# Side-chain preferences of a minibinder against LutR

A histidine set among leucines and charged residues marks the largely helical site examined here on LutR, a bacterial HTH-type transcriptional regulator. All structures and changes in binding described below were predicted, and none was measured.

Target sequence: MSSEKPATAGKPSPELAVLGHLRGQIMSGVLKAGTKLPSERELGAALGVSRGYVRKALAKLEHYGLIRTLPQRGTIVAELGSKAISGLMASIGSLDESFDPASLFEMRALLEGFAARLAAERAGHDELTEILRWHSEFRAKASEGRRGLEEDHLFHLAIAKAGGNPVCLSLVSYITPQIIALNADFPESDPDRFERTFAEHDRIVKAILEGNAAEAETAMKYHMEEAWKRRLPGFPPGVARRPPVDA

Starting binder: MDEDARRIVEMLRRMSIEEVKRLLESIVAQGDVRRLILYSYLLVNDAYAEDPEGLRAAIDMFGELAEEYPDYRRYFEFKRGEAARALARLQ

Structure prediction before any mutation:
């Protein structure tokens, strides 16, 4: 293509700007589940757009299950469960058929390995501290013999965020909760299983803190392979198998 | 890397808390944020992991550093909390 750029040289639509802003704050955790959103008036003023555009953006977020409007309580951030995530994935395209557990773990290994590499190269103080926060919270749950699923998810998200690649963060944000949803009926976990997981996380953290991008990537991929192995007994046998790498 | 971390942990175990504080202050003076985080992490999670007296000393040290270095206050308060949680797990 010559030096011509797409004909859309203008600013994004005001509706898209509001949508992107709010989605970003929800996905990053700045707006937590159960939090009341600013009013349409406040959002319009903050973003420099009319209330009509704010209303349209909120309607789309509600359609996707990311927010709810409740009588007498206003509009709140919805809990990000599997239903809300499935709705968002459906709006982007049909990905449900490609979401068998083995394929999800394979893609997690690739994407999150890359995210860990980028975090080792790019993370600043605030990103490193957030990774350490969720690492510590996961350990607290694991020491009690509890699953720590939310803390595990937030740990992986913190690493992806620290990588500074928003596409990678978005993909990790979609894929990780799908694994959690598929494991919803998983039997109560062995406390030693969670201690092993913590040790794997710790290897990743140390590599990131050392700035060792290659080791961070390797440690994350190793962790994903071990996490998959530990989950195999909980899946139907056909789901557990993957073809060998082609020669 | 693992050998580097092991060597740092061994060094930290041999040091008094006052020597550790001086080390962290030196790292702060160099502006080496990543090394500050690495050393303080290894102190709490490895060197002092099973050492209640060390963890108590670290709690006090991080509290002092938070007051003495306002640009790092948020970080040192976070580390003080980490050390306190580690101590609680031993009791």

The binder has 91 residues, and every residue numbered above 100 belongs to the target. Each design was made from the running best, initially the starting binder, and compared with it.

## Binder helices 3 and 5

The first design carried Asp46→Asn + Tyr75→Phe. Asp46 had formed a salt bridge with target Lys206 while lying near the like-charged Asp202, and Tyr75 had grazed His125 and Thr129. The pair came out behind in the prediction and was dropped. The binder could not be placed reliably on the target. Losing the salt bridge may have mattered, but neither mutation was tested alone.

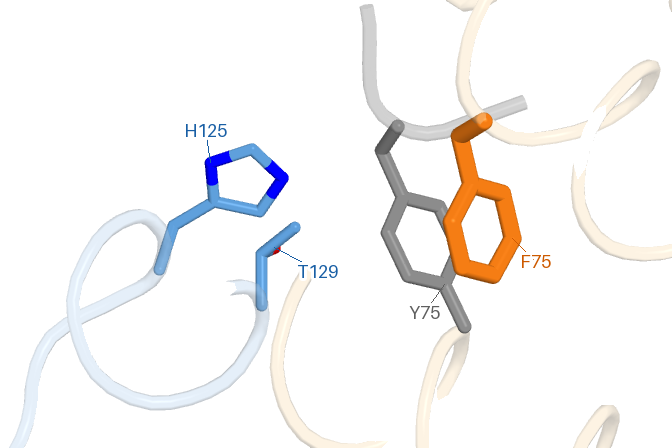
Tyr75→Phe beside target His125 and Thr129, with the old side chain gray, the new one orange and target residues blue. The close-ups each come from a single predicted structure, whose polar contacts are dashed; a bond that most other predictions lack is treated as absent in the text.

Ile37→Leu altered a helix 3 residue that rested against target His125, Leu128 and Leu209. The predicted effect was positive, and this design became the running best. Leucine kept the same partners, so the contacts did not explain the gain. Moving the branch away from the backbone may have suited the helix better.

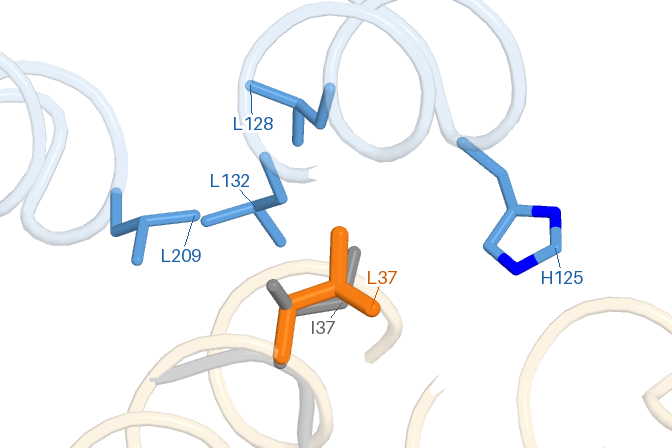
Ile37→Leu among target His125, Leu128, Leu132 and Leu209.

On helix 5, Arg85→Lys replaced a residue hydrogen-bonded to target Ser136. The design came out far ahead in the prediction and was carried forward. Lysine retained that bond and added a salt bridge to Glu137, while binder Tyr75 gained a hydrogen bond to Asp126 and Leu37 lost contact with Leu209. The shorter side chain may have placed its charge more favorably, although the shifts elsewhere could also have contributed.

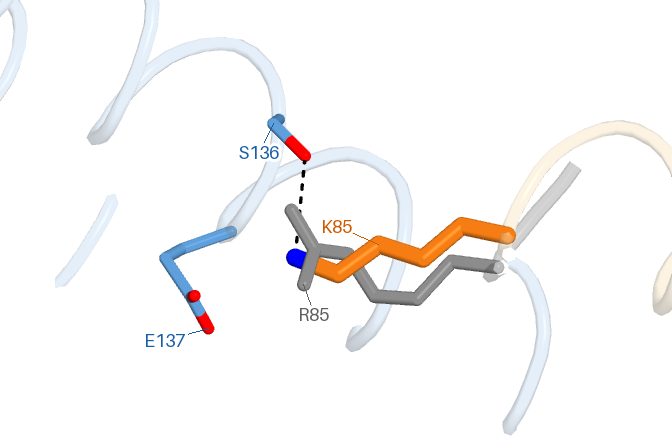
Arg85→Lys with target Ser136 and Glu137.

Arg34→Phe + Arg89→Tyr changed both helices. Arg34 had hydrogen-bonded to the target backbone at Ala123 and Ile208 and lain against Leu128 and Leu209, while Arg89 had touched the similarly charged Arg139. The predicted effect was strongly negative, and neither mutation was kept. No dependable model of the complex emerged. Phenylalanine cannot donate arginine's hydrogen bonds, a plausible cause that this pairing did not isolate.

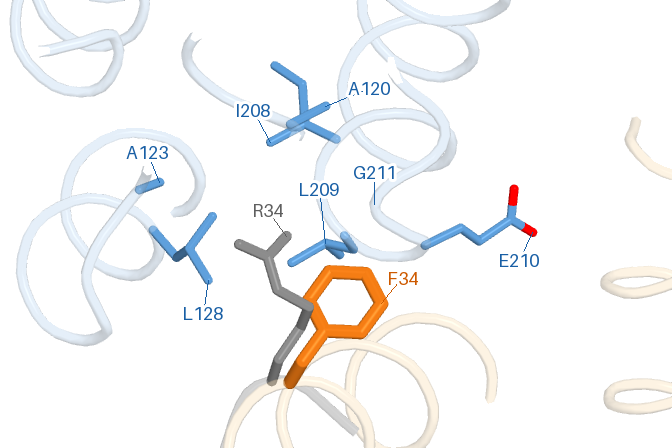
Arg34→Phe, overlaid on the earlier design's pose, near target Ala123, Leu128, Ile208 and Leu209.

## The leucine patch and its rim

Leu37→Lys put a charge where the binder had met target Leu128 and Leu132. In the prediction it fell behind, so Leu37 stayed. Lysine still contacted both leucines and hydrogen-bonded to His125 and Thr129, while the bond from Tyr75 to Asp126 disappeared. The new bonds probably did not repay the cost of moving a charged group from water onto a nonpolar patch.

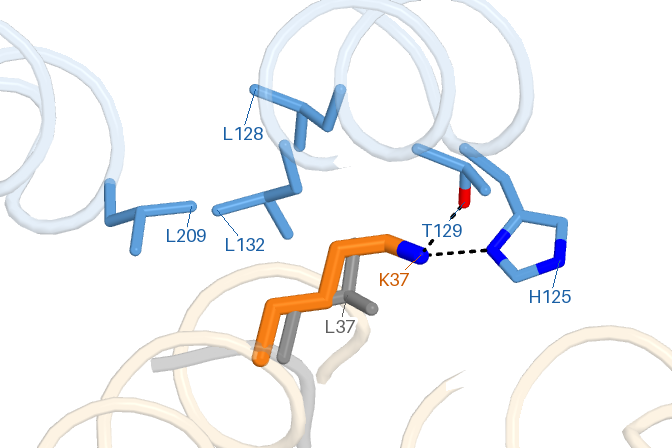
Leu37→Lys among target His125, Leu128, Thr129, Leu132 and Leu209.

Tyr41→Leu replaced a ring that lay against target Leu132, His135, Val205, Lys206 and Leu209 and hydrogen-bonded to His135 and Asp202. Its predicted effect was negative, and tyrosine was retained. Leucine reached only Leu132, Lys206 and Leu209 and made neither bond. This position appeared to need tyrosine's reach, its hydroxyl or both.

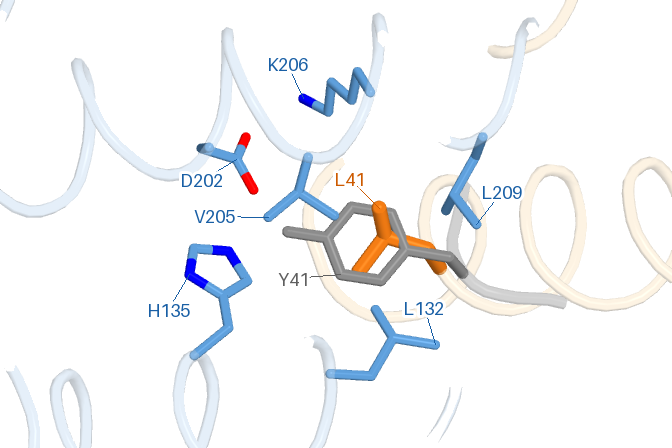
Tyr41→Leu with target Leu132, His135, Asp202, Val205, Lys206 and Leu209.

In Asn45→His + Gly63→Ala, the original asparagine had only brushed target Arg139, and the glycine, on helix 4, had no persistent target contact. This design finished far behind in the prediction and was set aside. His45 also brushed Arg139 and Ala63 stayed off the target, although Tyr75 lost its bond to Asp126. These small differences did not explain so large a decline.

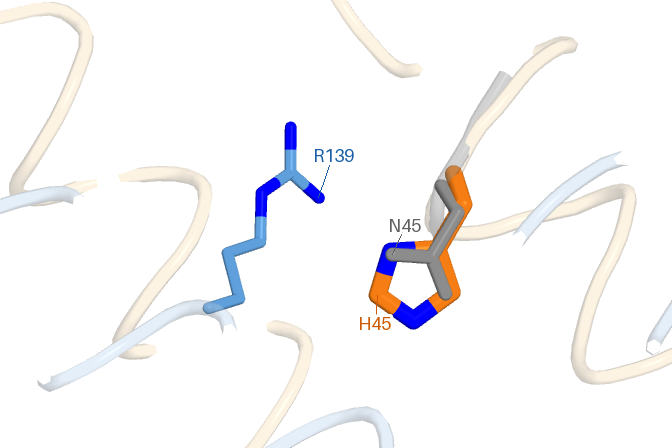
Asn45→His beside target Arg139.

Phe78→Tyr added a hydroxyl to a helix 5 ring seated against target Thr129, Leu132 and Arg133. A large negative effect was predicted, and Phe78 remained. Tyrosine made only glancing contact with Leu132 and Arg133, and the links from Tyr75 to Asp126 and Lys85 to Glu137 were lost. The hydroxyl's bulk or polarity may have unseated this part of the helix.

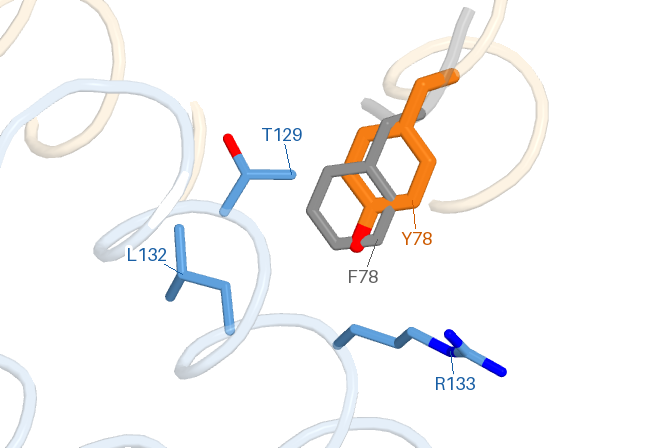
Phe78→Tyr with target Thr129, Leu132 and Arg133.

## Around target Glu210 and the nearby backbone

Ala5→His enlarged a helix 1 residue whose backbone had hydrogen-bonded to target Glu210. The prediction put it behind the running best, which stood. Histidine contacted Lys206 and hydrogen-bonded to Glu210, but Tyr75 again lost its bond to Asp126. Accommodating the ring may have cost more than its local contacts returned.

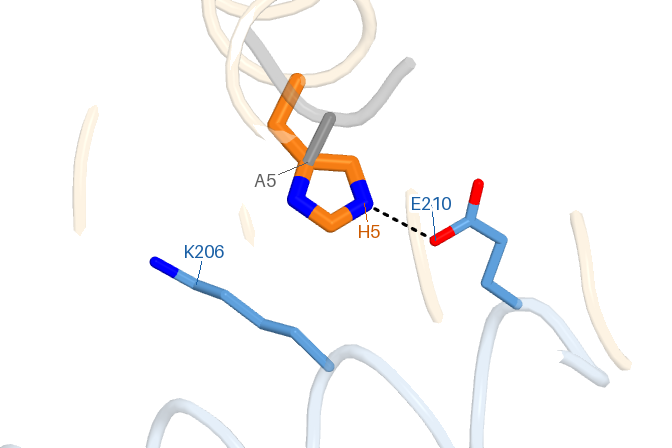
Ala5→His beside target Lys206 and Glu210.

Asp4→Tyr + Lys79→Phe exchanged charged residues for aromatic ones. Asp4 had grazed target Glu210, and Lys79 had made no lasting target contact. The predicted effect was strongly positive, and both mutations entered the running best. Tyr4 lay against Glu210, Phe79 lightly touched Leu132, and binder Asn45 gained a hydrogen bond to Arg139. The gain came despite losing the links from Tyr75 to Asp126 and Lys85 to Glu137, so neither seemed essential. Replacing an acid near Glu210 with a packing surface may have helped, as may a nonpolar group near Leu132, but the contributions could not be separated.

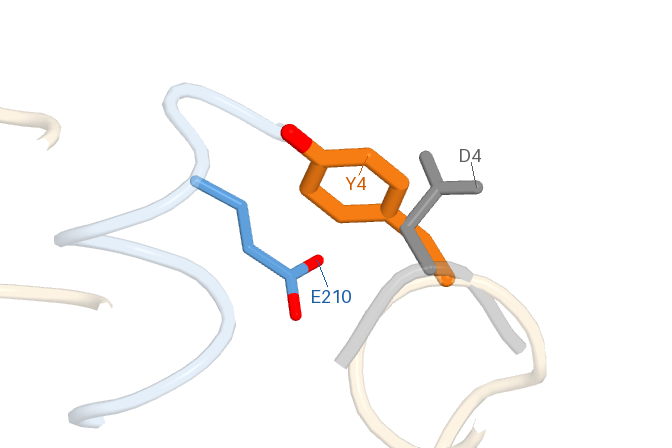
Asp4→Tyr beside target Glu210.

Arg34→Tyr changed only the arginine that bonded to the target backbone at Ala123 and Ile208 and leaned on Leu128 and Leu209. It came out far behind in the prediction and was discarded. Its placement on the target was too uncertain to assign contacts. Together with the phenylalanine design, this suggested that a rigid ring could not replace a long, flexible donor able to bridge separate stretches of backbone.

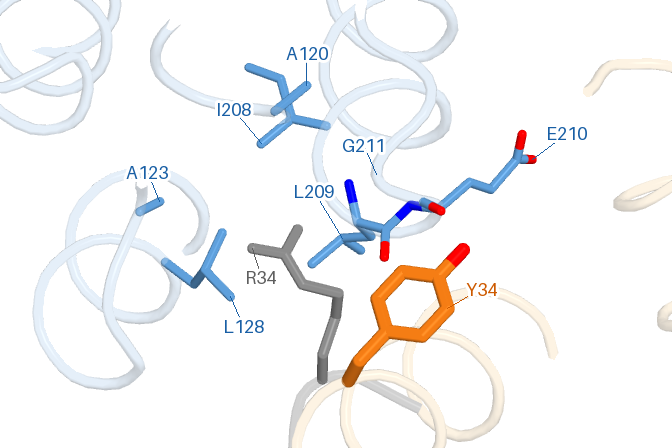
Arg34→Tyr, overlaid on the earlier design's pose, near target Ala123, Leu128, Ile208 and Leu209.

## The target helix bearing Arg139

Tyr75→Ala + Arg89→Asp removed a ring that skimmed target His125 and Thr129 and reversed a positive charge lying against Arg139. The predicted effect was negative, leaving the running best unchanged. Ala75 kept only a faint contact with His125, and Asp89 found no stable partner. Aspartate was perhaps too short to pair with Arg139, though losing the ring could equally have been responsible.

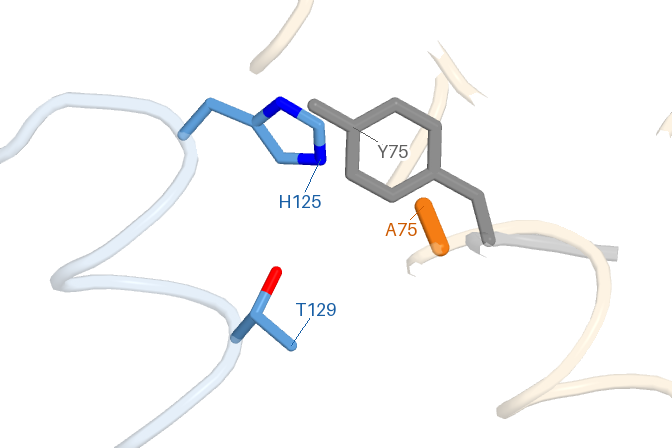
Tyr75→Ala with target His125 and Thr129.

Asn45→Glu + Lys85→Ile replaced residues hydrogen-bonded to target Arg139 and Ser136, respectively. The design came out about level in the prediction and was not adopted. Glu45 formed a salt bridge with Arg139, whereas Ile85 no longer engaged the target. A gain at one position may have offset a loss at the other.

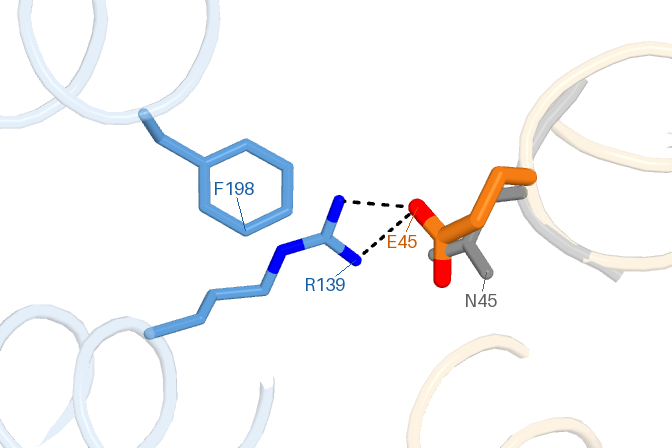
Asn45→Glu with target Arg139 and Phe198.

In Phe78→Leu + Arg89→Tyr, the phenylalanine had rested on target Leu132 and Arg133, and the arginine on Arg139. The predicted effect was roughly neutral, so the running best stood. Leu78 kept only Leu132, Tyr89 reached Ala142 and Phe194 and hydrogen-bonded to Glu195, and Lys85 regained its salt bridge with Glu137. These additions may have compensated for reduced packing at position 78.

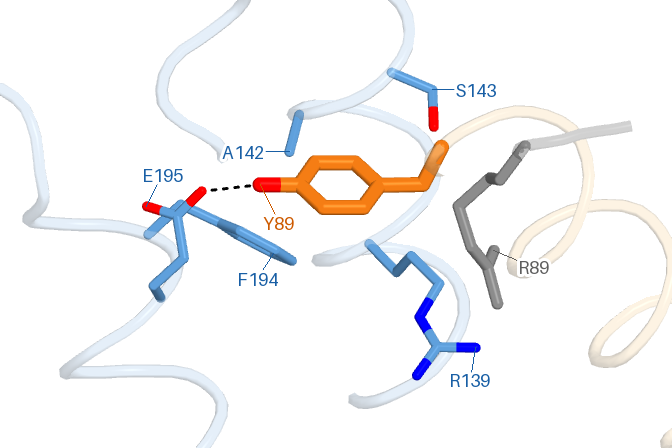
Arg89→Tyr among target Arg139, Ala142, Ser143, Phe194 and Glu195.

Arg89→His altered that arginine alone, where it sat against target Arg139. Predicted binding hardly moved, and the mutation was not kept. Histidine merely brushed Ser143. Relief of charge repulsion may have balanced lost packing, or the position may have contributed little.

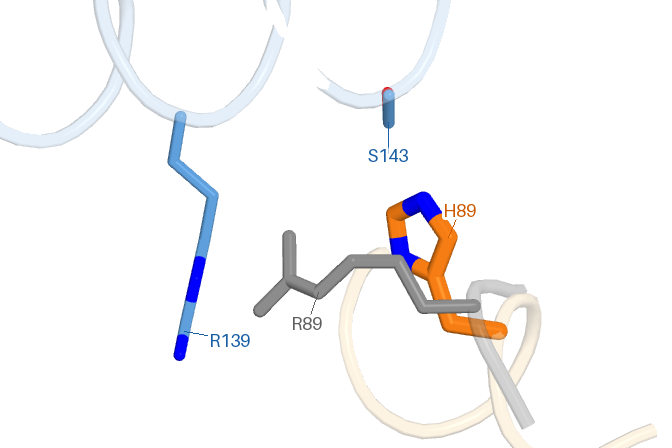
Arg89→His with target Arg139 and Ser143.

## The periphery

Ala47→Val + Gly81→Glu changed residues on helices 3 and 5 that had no consistent target contact. The pair was about even with the running best in the prediction and was left out. Neither new side chain engaged LutR, which probably accounted for the lack of effect.

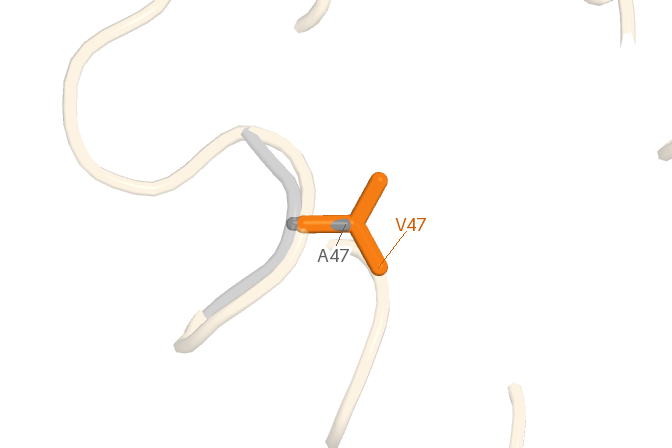
Ala47→Val, with no target residue near enough to be drawn.

Ala5→Gly removed a methyl group from a residue that by then only grazed target Glu210. The predicted effect was negligible, and alanine stayed. Glycine kept the same light contact, and binder Met1 settled against Lys206. The methyl group apparently added little.

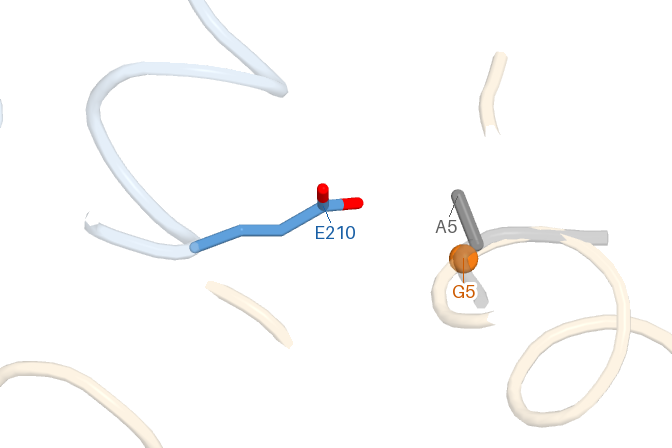
Ala5→Gly beside target Glu210.

## The whole interface

The best design overall carried Asp4→Tyr + Ile37→Leu + Lys79→Phe + Arg85→Lys. It came out far ahead of the starting binder in the prediction, and its interface was modelled with confidence.

Final sequence: MDEYARRIVEMLRRMSIEEVKRLLESIVAQGDVRRLLLYSYLLVNDAYAEDPEGLRAAIDMFGELAEEYPDYRRYFEFFRGEAAKALARLQ

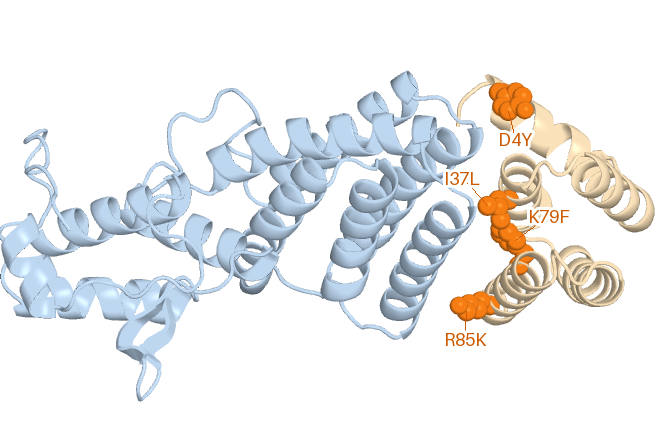
The final complex, with the target pale blue, the binder pale orange and side chains that differ from the start as orange spheres.

The predictions favored an interface anchored on binder helix 3, with arginine at 34 bonding to the target backbone, leucine at 37 covering Leu128 and Leu132, and tyrosine at 41 reaching His135 and Asp202. On helix 5, they favored a nonpolar side chain at 78 against Leu132 and lysine over arginine at 85 beside Ser136. Aromatic residues at 4 and 79 were favored as a pair, while position 89 tolerated histidine and position 5 suited small residues.

The predictions disfavored aromatic rings at 34, lysine at 37, leucine at 41, a hydroxyl on the ring at 78 and histidine at 5. Added polar contacts alone did not ensure better predicted binding, and the size and polarity of each side chain appeared to matter as much.